# Mutating a nanobody against a bacterial DNA methyltransferase

The target is a bacterial methylated-DNA--protein-cysteine methyltransferase.

Target sequence: MFWEKNIRDCNFQESDLIKAAYEQLQQYFEGRRKIFDLPLTPQGTEFQLKVWKALQQIPYGTTCSYKDIAEKVGNIKACRAIGMANNRNPIPIFIPCHRVIGADGKLVGYGGGLHIKKRLLEIENVKLKVK

Starting nanobody, numbered sequentially along the chain: EVQLAESGGGLVEPGGSLRLSCAASGRAFVIIGSGWGRQAPGKQRELVATIFMSGMIDYVDSVKGRFTISRDNAKNTVYLQMNSLKPEDTAVYYCNALLISGSLFMFSSWGQGTQVTVSS

The predicted pose of the binder on its target:
Amino acid sequence: MFWEKNIRDCNFQESDLIKAAYEQLQQYFEGRRKIFDLPLTPQGTEFQLKVWKALQQIPYGTTCSYKDIAEKVGNIKACRAIGMANNRNPIPIFIPCHRVIGADGKLVGYGGGLHIKKRLLEIENVKLKVK
Amino acid sequence: EVQLAESGGGLVEPGGSLRLSCAASGRAFVIIGSGWGRQAPGKQRELVATIFMSGMIDYVDSVKGRFTISRDNAKNTVYLQMNSLKPEDTAVYYCNALLISGSLFMFSSWGQGTQVTVSS
């Protein structure tokens, strides 16, 4: 949530986007929203954009491995590079990089910390084996 | 861009209590989570309590039942009530916020820290 007193007088177009994002995030954290409806324009390399687009196709409450994403982007040998692109996701939660886990069900890298990734998956009712 | 200011640290006897405060200020942003981390001498910083924008709260096991996180949205302030303090709670306590900016860019911000010392 933006603090209500701090939303005044910022860029109006950014304020509208932030208000929509706040409302949808609140619904998500309360367990009432599964799909975000926001205009996402992340910036990155062509490869990063392919990875992030593939992440957006992972359904709520499900997970994929890096190998699964490698297949979706058409380069099955690129798992390490996909992991790096996943960790460079500039719009986490909205682009669900938290839904990518290790093939053994273990949490791997997350830019906001493993605590946050675990919490996001718990909101989505995903059970994890944590080392 | 966003500034977090902690207060309320100090010296306290074992079994005592302290209340930490963290006030947020700055340009327009959305705080999706607030919390407290701590760093004891010679150790890595650990996140001990988090409150999410829905009101959902997480604690690490070592502080459950003793620490209570809360917030006052009208004051842009998050609190950590620390009861039944133990010497192992001695650390610098840092306010933490997980934020969304105008381009939906997500980032974490930390305060400067406030010292909590629990000594017999």

Nothing here is measured in a lab: every structure and every effect on binding is a computed prediction.

## Round 1: L104Y

L104Y puts an aromatic ring in the binder's CDR3. The starting design has no reliable pose, so L104 has no assignable partners. The mutant is predicted to bind less avidly than the starting design, which remains the current lead. Its placement is also uncertain, leaving the loss unexplained.

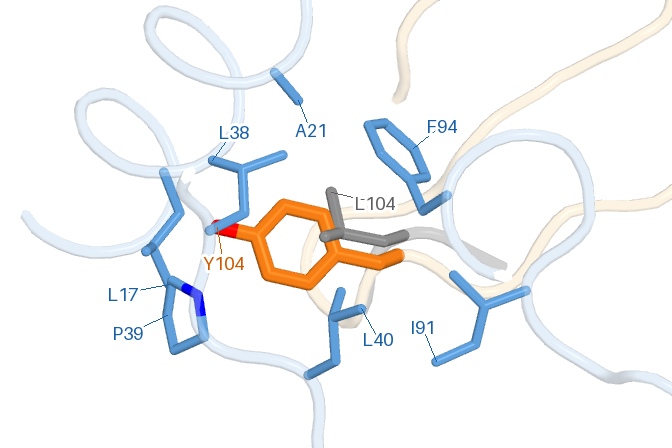
L104Y with target residues including L17, L38, I91 and F94, showing the old side chain in gray, the new in orange and the target's residues in blue. Here and below, any dashes link polar atoms that lie close in one sampled model; the description keeps to bonds found in a majority of the models.

## Round 2: D58I

D58I replaces a CDR2 carboxylate, whose contacts are likewise unknown, with a branched hydrocarbon. Following this mutation, the binder is expected to bind less tightly, and the lead stays. No dependable pose emerges to show why.

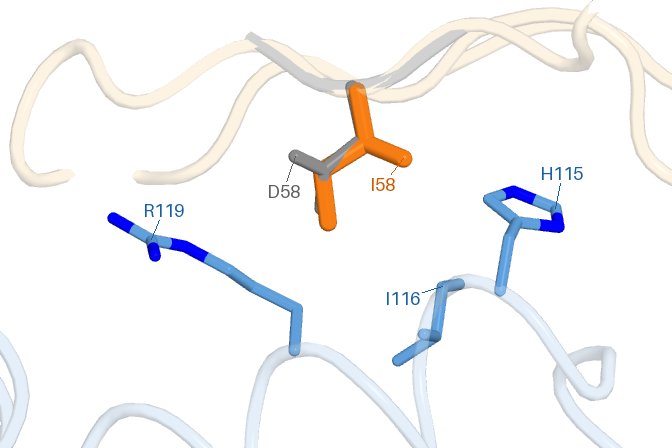
D58I with target H115, I116 and R119, the old binder laid onto the new pose.

## Round 3: V30M

V30M lengthens a hydrophobic CDR1 side chain that has no established partners. The variant is predicted to bind about as well as the current lead and is not kept. Its position on the target stays unresolved.

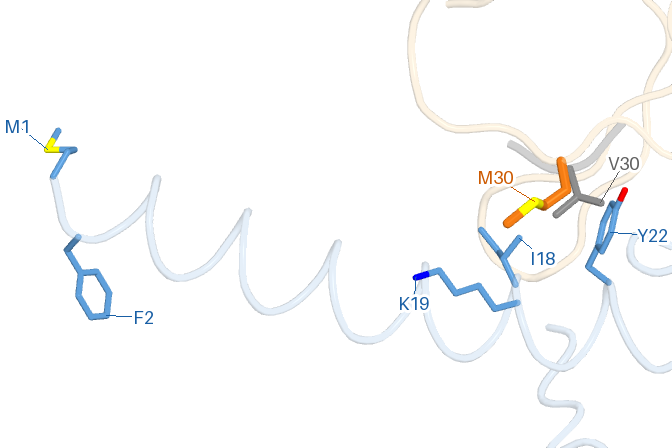
V30M with target F2, I18 and Y22 among the residues drawn.

## Round 4: R27N/M56E

R27N removes a positive charge from CDR1, and M56E adds a negative one to CDR2. Neither original residue can be placed against the target. Applied to the current lead, the pair is roughly binding-neutral in the prediction and is dropped. Without a trustworthy pose, this says little about either position.

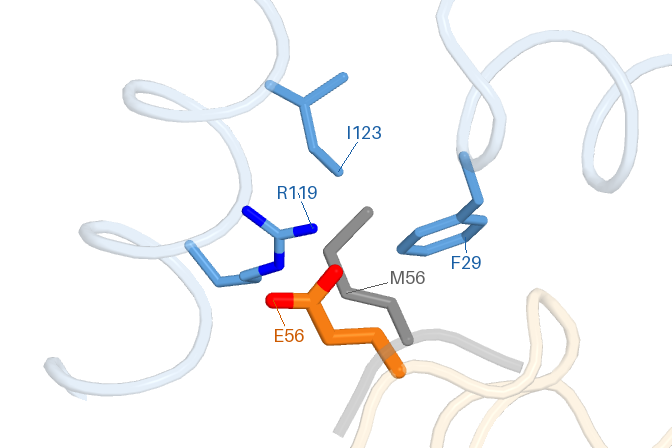
M56E with target F29, R119 and I123.

## Round 5: S54D

S54D swaps a small CDR2 hydroxyl, with no defined contacts, for a carboxylate. The mutant is predicted to bind far more avidly and becomes the current lead.

The complex now has a credible pose, in which D54 packs against target F29 and forms a salt bridge with target R119. Both target residues lie in helices. The charge pair probably fixes CDR2 in one orientation, something hydrophobic contact alone does less readily.

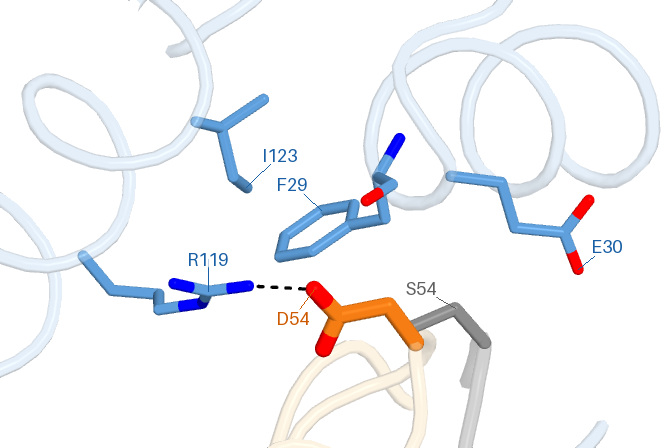
S54D with target F29, E30, R119 and I123.

## Round 6: T50E/F105W

In the binder, T50 of CDR2 grazes target H115, while F105 of CDR3 rests on the target loop residues P90 and I91. Following T50E/F105W, the binder is expected to bind less tightly, so the lead is unchanged.

E50 gains a hydrogen bond to H115, but binder F52 loses its packing on that histidine, and W105 keeps only P90. The new polar contact may not repay the lost packing, though the two mutations cannot be judged separately.

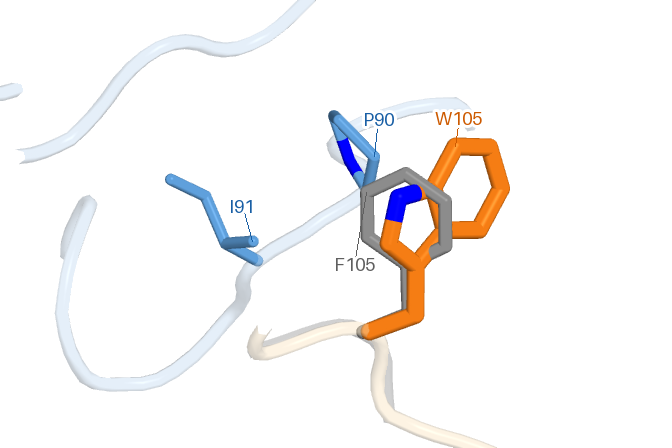
F105W with target P90 and I91.

## Round 7: I51W/I100F

I51W/I100F enlarges two binder isoleucines. I51 in CDR2 makes no lasting target contact, and I100 in CDR3 sits against target L25 and F94. The variant is a weaker predicted binder than the current lead and is set aside.

W51 also finds no steady partner, whereas F100 reaches target I18, A21 and Y22 as well as L25 and F94. The pose shifts: binder N96 and M106 gain contacts, while A28, V30 and L104 lose their hold on target I7, I18 and L38, respectively. The added bulk may displace neighboring loops, so a residue can touch more of the target without helping the whole.

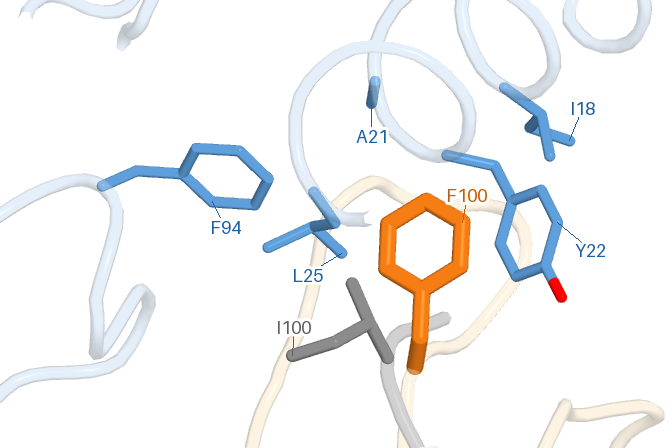
I100F with target I18, A21, Y22, L25 and F94.

## Round 8: I32M/S101Y

Binder I32 in CDR1 packs against target F29, and S101 in CDR3 only brushes target I18. Applied to the current lead, I32M/S101Y strongly disfavors predicted binding and is discarded.

The pose is no longer reliable, so no new contacts can be read. A flexible methionine might support F29 poorly, or tyrosine might crowd the I18 helix, but neither idea is tested alone.

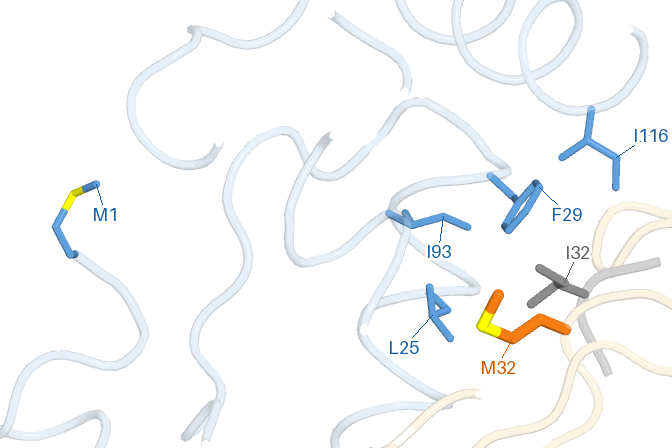
I32M with target L25, F29, I93 and I116 among the residues drawn.

## Round 9: G33I

G33I adds a side chain to a CDR1 glycine with no steady target contact. The mutant should, by prediction, bind much as the current lead does, and it is not carried forward.

I33 reaches target I116, but binder L98 loses that same partner as the pose shifts. Binder M106 likewise takes over target F94 from L104, while I32 gains target L25 and A28 loses target I7. The hydrophobic packing seems to be redistributed with little net gain.

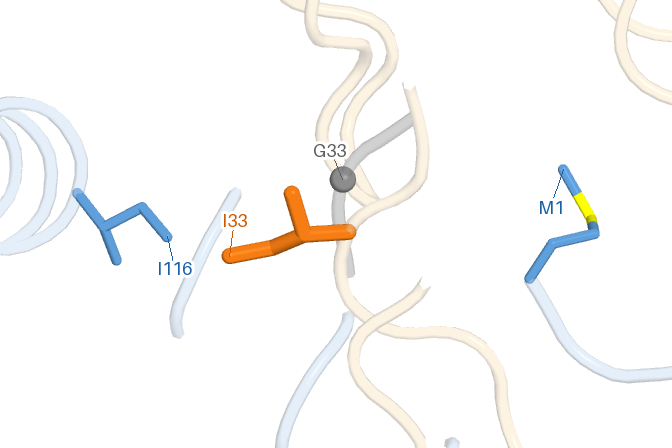
G33I with target M1 and I116.

## Round 10: F52Y/F105H

F52Y/F105H makes two binder rings more polar. F52 in CDR2 lies against target F29, H115, I116 and R119, and F105 against target P90 and I91. With both mutations, the binder is expected to bind more tightly, and it becomes the current lead.

Y52 retains F29, I116 and R119, and H105 retains P90. The pose shifts, separating binder A28 from target I7 and binder L104 from target L38. These losses do not explain the gain. More polar rings may suit partly exposed positions, but neither mutation can claim the credit alone.

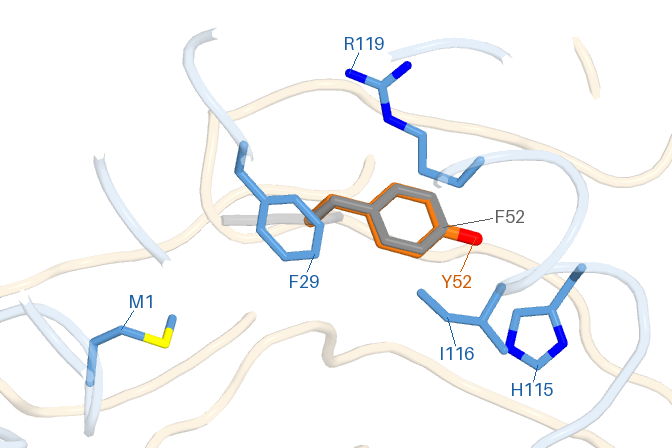
F52Y with target F29, H115, I116 and R119 among the residues drawn.

## Round 11: I51Y/H105W

Binder I51 still lacks a steady partner, and H105 rests on target P90. The I51Y/H105W variant is predicted to be a weaker binder than the current lead, which stands.

The pose moves, yet Y51 makes no lasting contact and W105 still packs only on P90. An aromatic residue at 51 and tryptophan at 105 have now each appeared in two unfavorable pairs. Both plausibly add bulk with nothing new to grip, although neither is isolated.

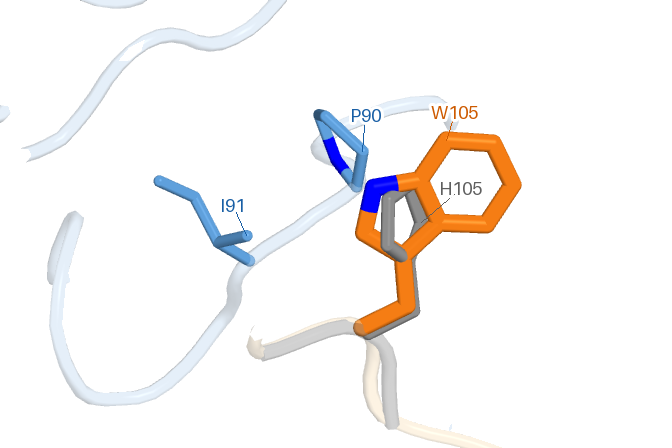
H105W with target P90 and I91.

## Round 12: G26F/D54F

Binder G26 in CDR1 lightly touches target C10. D54 packs against target F29 and E30 and pairs with R119. Applied to the current lead, G26F/D54F heavily disfavors binding in the prediction and is not kept.

F26 has no steady contact, and F54 lies on target L25, Q26 and F29 in a shifted pose. Binder D58 now pairs with R119 and M56 reaches target I123, but Y52 loses F29 and R119, and M53 loses Q26. Together with round 5, this suggests that a carboxylate at 54 holds CDR2 in register and that a salt bridge from elsewhere is no substitute. G26F may also contribute.

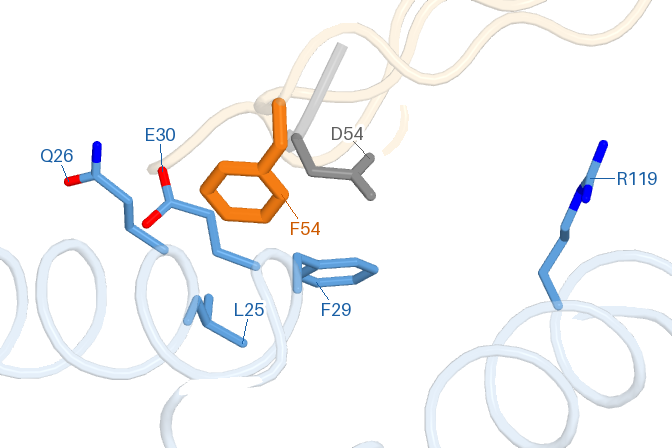
D54F with target L25, Q26, F29, E30 and R119.

## Round 13: M56F/G102P

Binder M56 in CDR2 packs against target R119, while G102 in CDR3 skims target L17 and I18. The M56F/G102P mutant is predicted to bind more avidly and takes over as the current lead.

F56 stays on R119, and P102 makes only light contact with target E14, L17 and I18. Binder M53 gains a backbone hydrogen bond to target Q26. An aromatic face can suit arginine, and proline may stiffen CDR3 in a useful shape. Either or both could account for the gain.

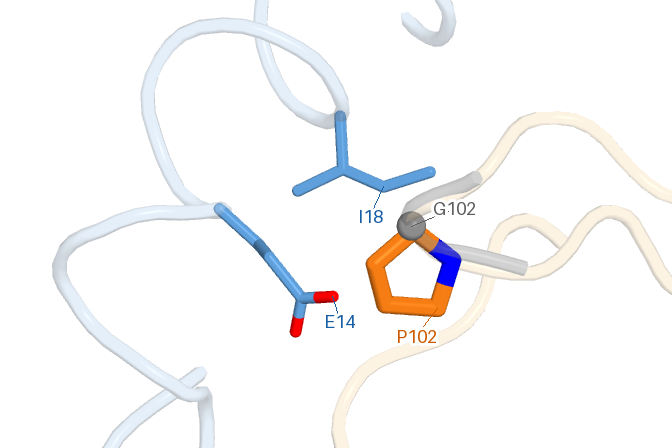
G102P with target E14 and I18.

## Round 14: V30Y/S103T

Binder V30 sits against I18, Y22 and L25 along one target helix, and S103 in CDR3 just reaches target I91. Following V30Y/S103T, the binder is expected to bind less tightly, so the lead stays.

Y30 keeps only I18, and T103 remains marginal at I91. As the pose shifts, binder I100 trades target L25 for I18, and M106 loses target Y110. Tyrosine may fit this helix face less snugly than valine, though S103T could share the cost.

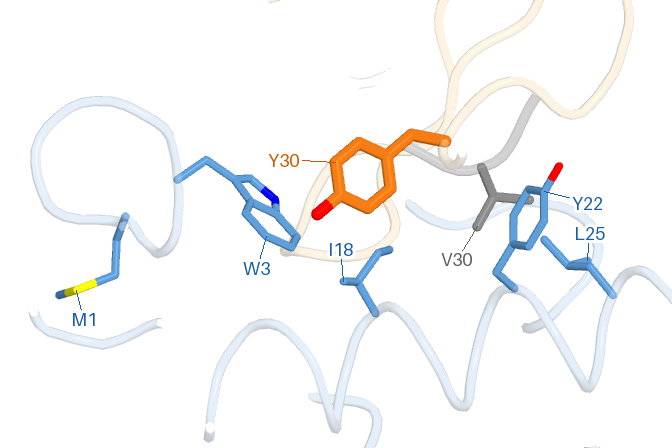
V30Y with target I18, Y22 and L25 among the residues drawn.

## Round 15: I100L/S103T

Binder I100 spans target L25 and F94, while S103 has only its slight contact with target I91. The I100L/S103T variant is a weaker predicted binder than the current lead and is dropped.

The pose shifts and T103 packs against target E14. L100 keeps F94 but loses L25, as does binder V30. Isoleucine's shape may matter here, since phenylalanine also appeared in an unfavorable pair. However, S103T is common to this round and the previous one, so it could be responsible instead.

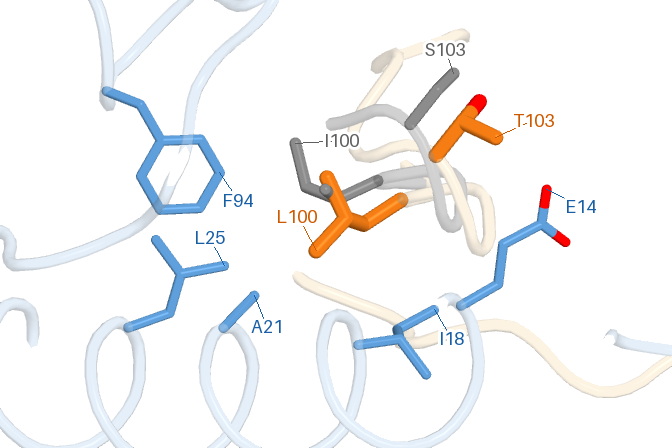
I100L/S103T with target E14, I18, A21, L25 and F94.

## The final design

The best design is the lead from round 13, carrying F52Y/S54D/M56F/G102P/F105H. It is predicted to bind far better than the start, with a confidently modelled interface.

Final sequence: EVQLAESGGGLVEPGGSLRLSCAASGRAFVIIGSGWGRQAPGKQRELVATIYMDGFIDYVDSVKGRFTISRDNAKNTVYLQMNSLKPEDTAVYYCNALLISPSLHMFSSWGQGTQVTVSS

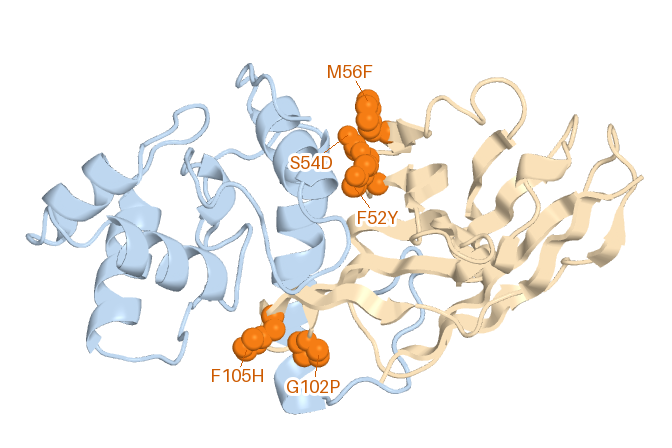
The whole final complex, with the target in pale blue, the binder in pale orange and side chains that differ from the start as orange spheres.

## What this target wants

The predictions favor a CDR2 anchored at target F29 and R119. The clearest requirement is a carboxylate at binder position 54, since S54D is the only mutation that helps when tested alone. Aromatic Y52 and F56 also pack against R119, while M53 lies along target Y22, L25, Q26 and F29 and makes a backbone hydrogen bond to Q26.

Elsewhere, the modelled interface relies on mostly aliphatic binder side chains. V30 covers target I18, Y22 and L25, I32 meets F29, and L98 meets I116. I100 and L104 share target F94, and M106 reaches P92 and Y110. At the edges, binder R27 pairs with target E14, V2 and I31 pack on F2, L47 on H115, and H105 on P90. Proline at binder position 102 belongs to a favorable pair despite its slight contact.

The predictions argue against losing the charge at 54 and, more tentatively because the mutations come in pairs, against large aromatics at 30, 51, 100 and 101, tryptophan at 105 and threonine at 103. New contacts offer little predicted benefit when they displace the packing already there.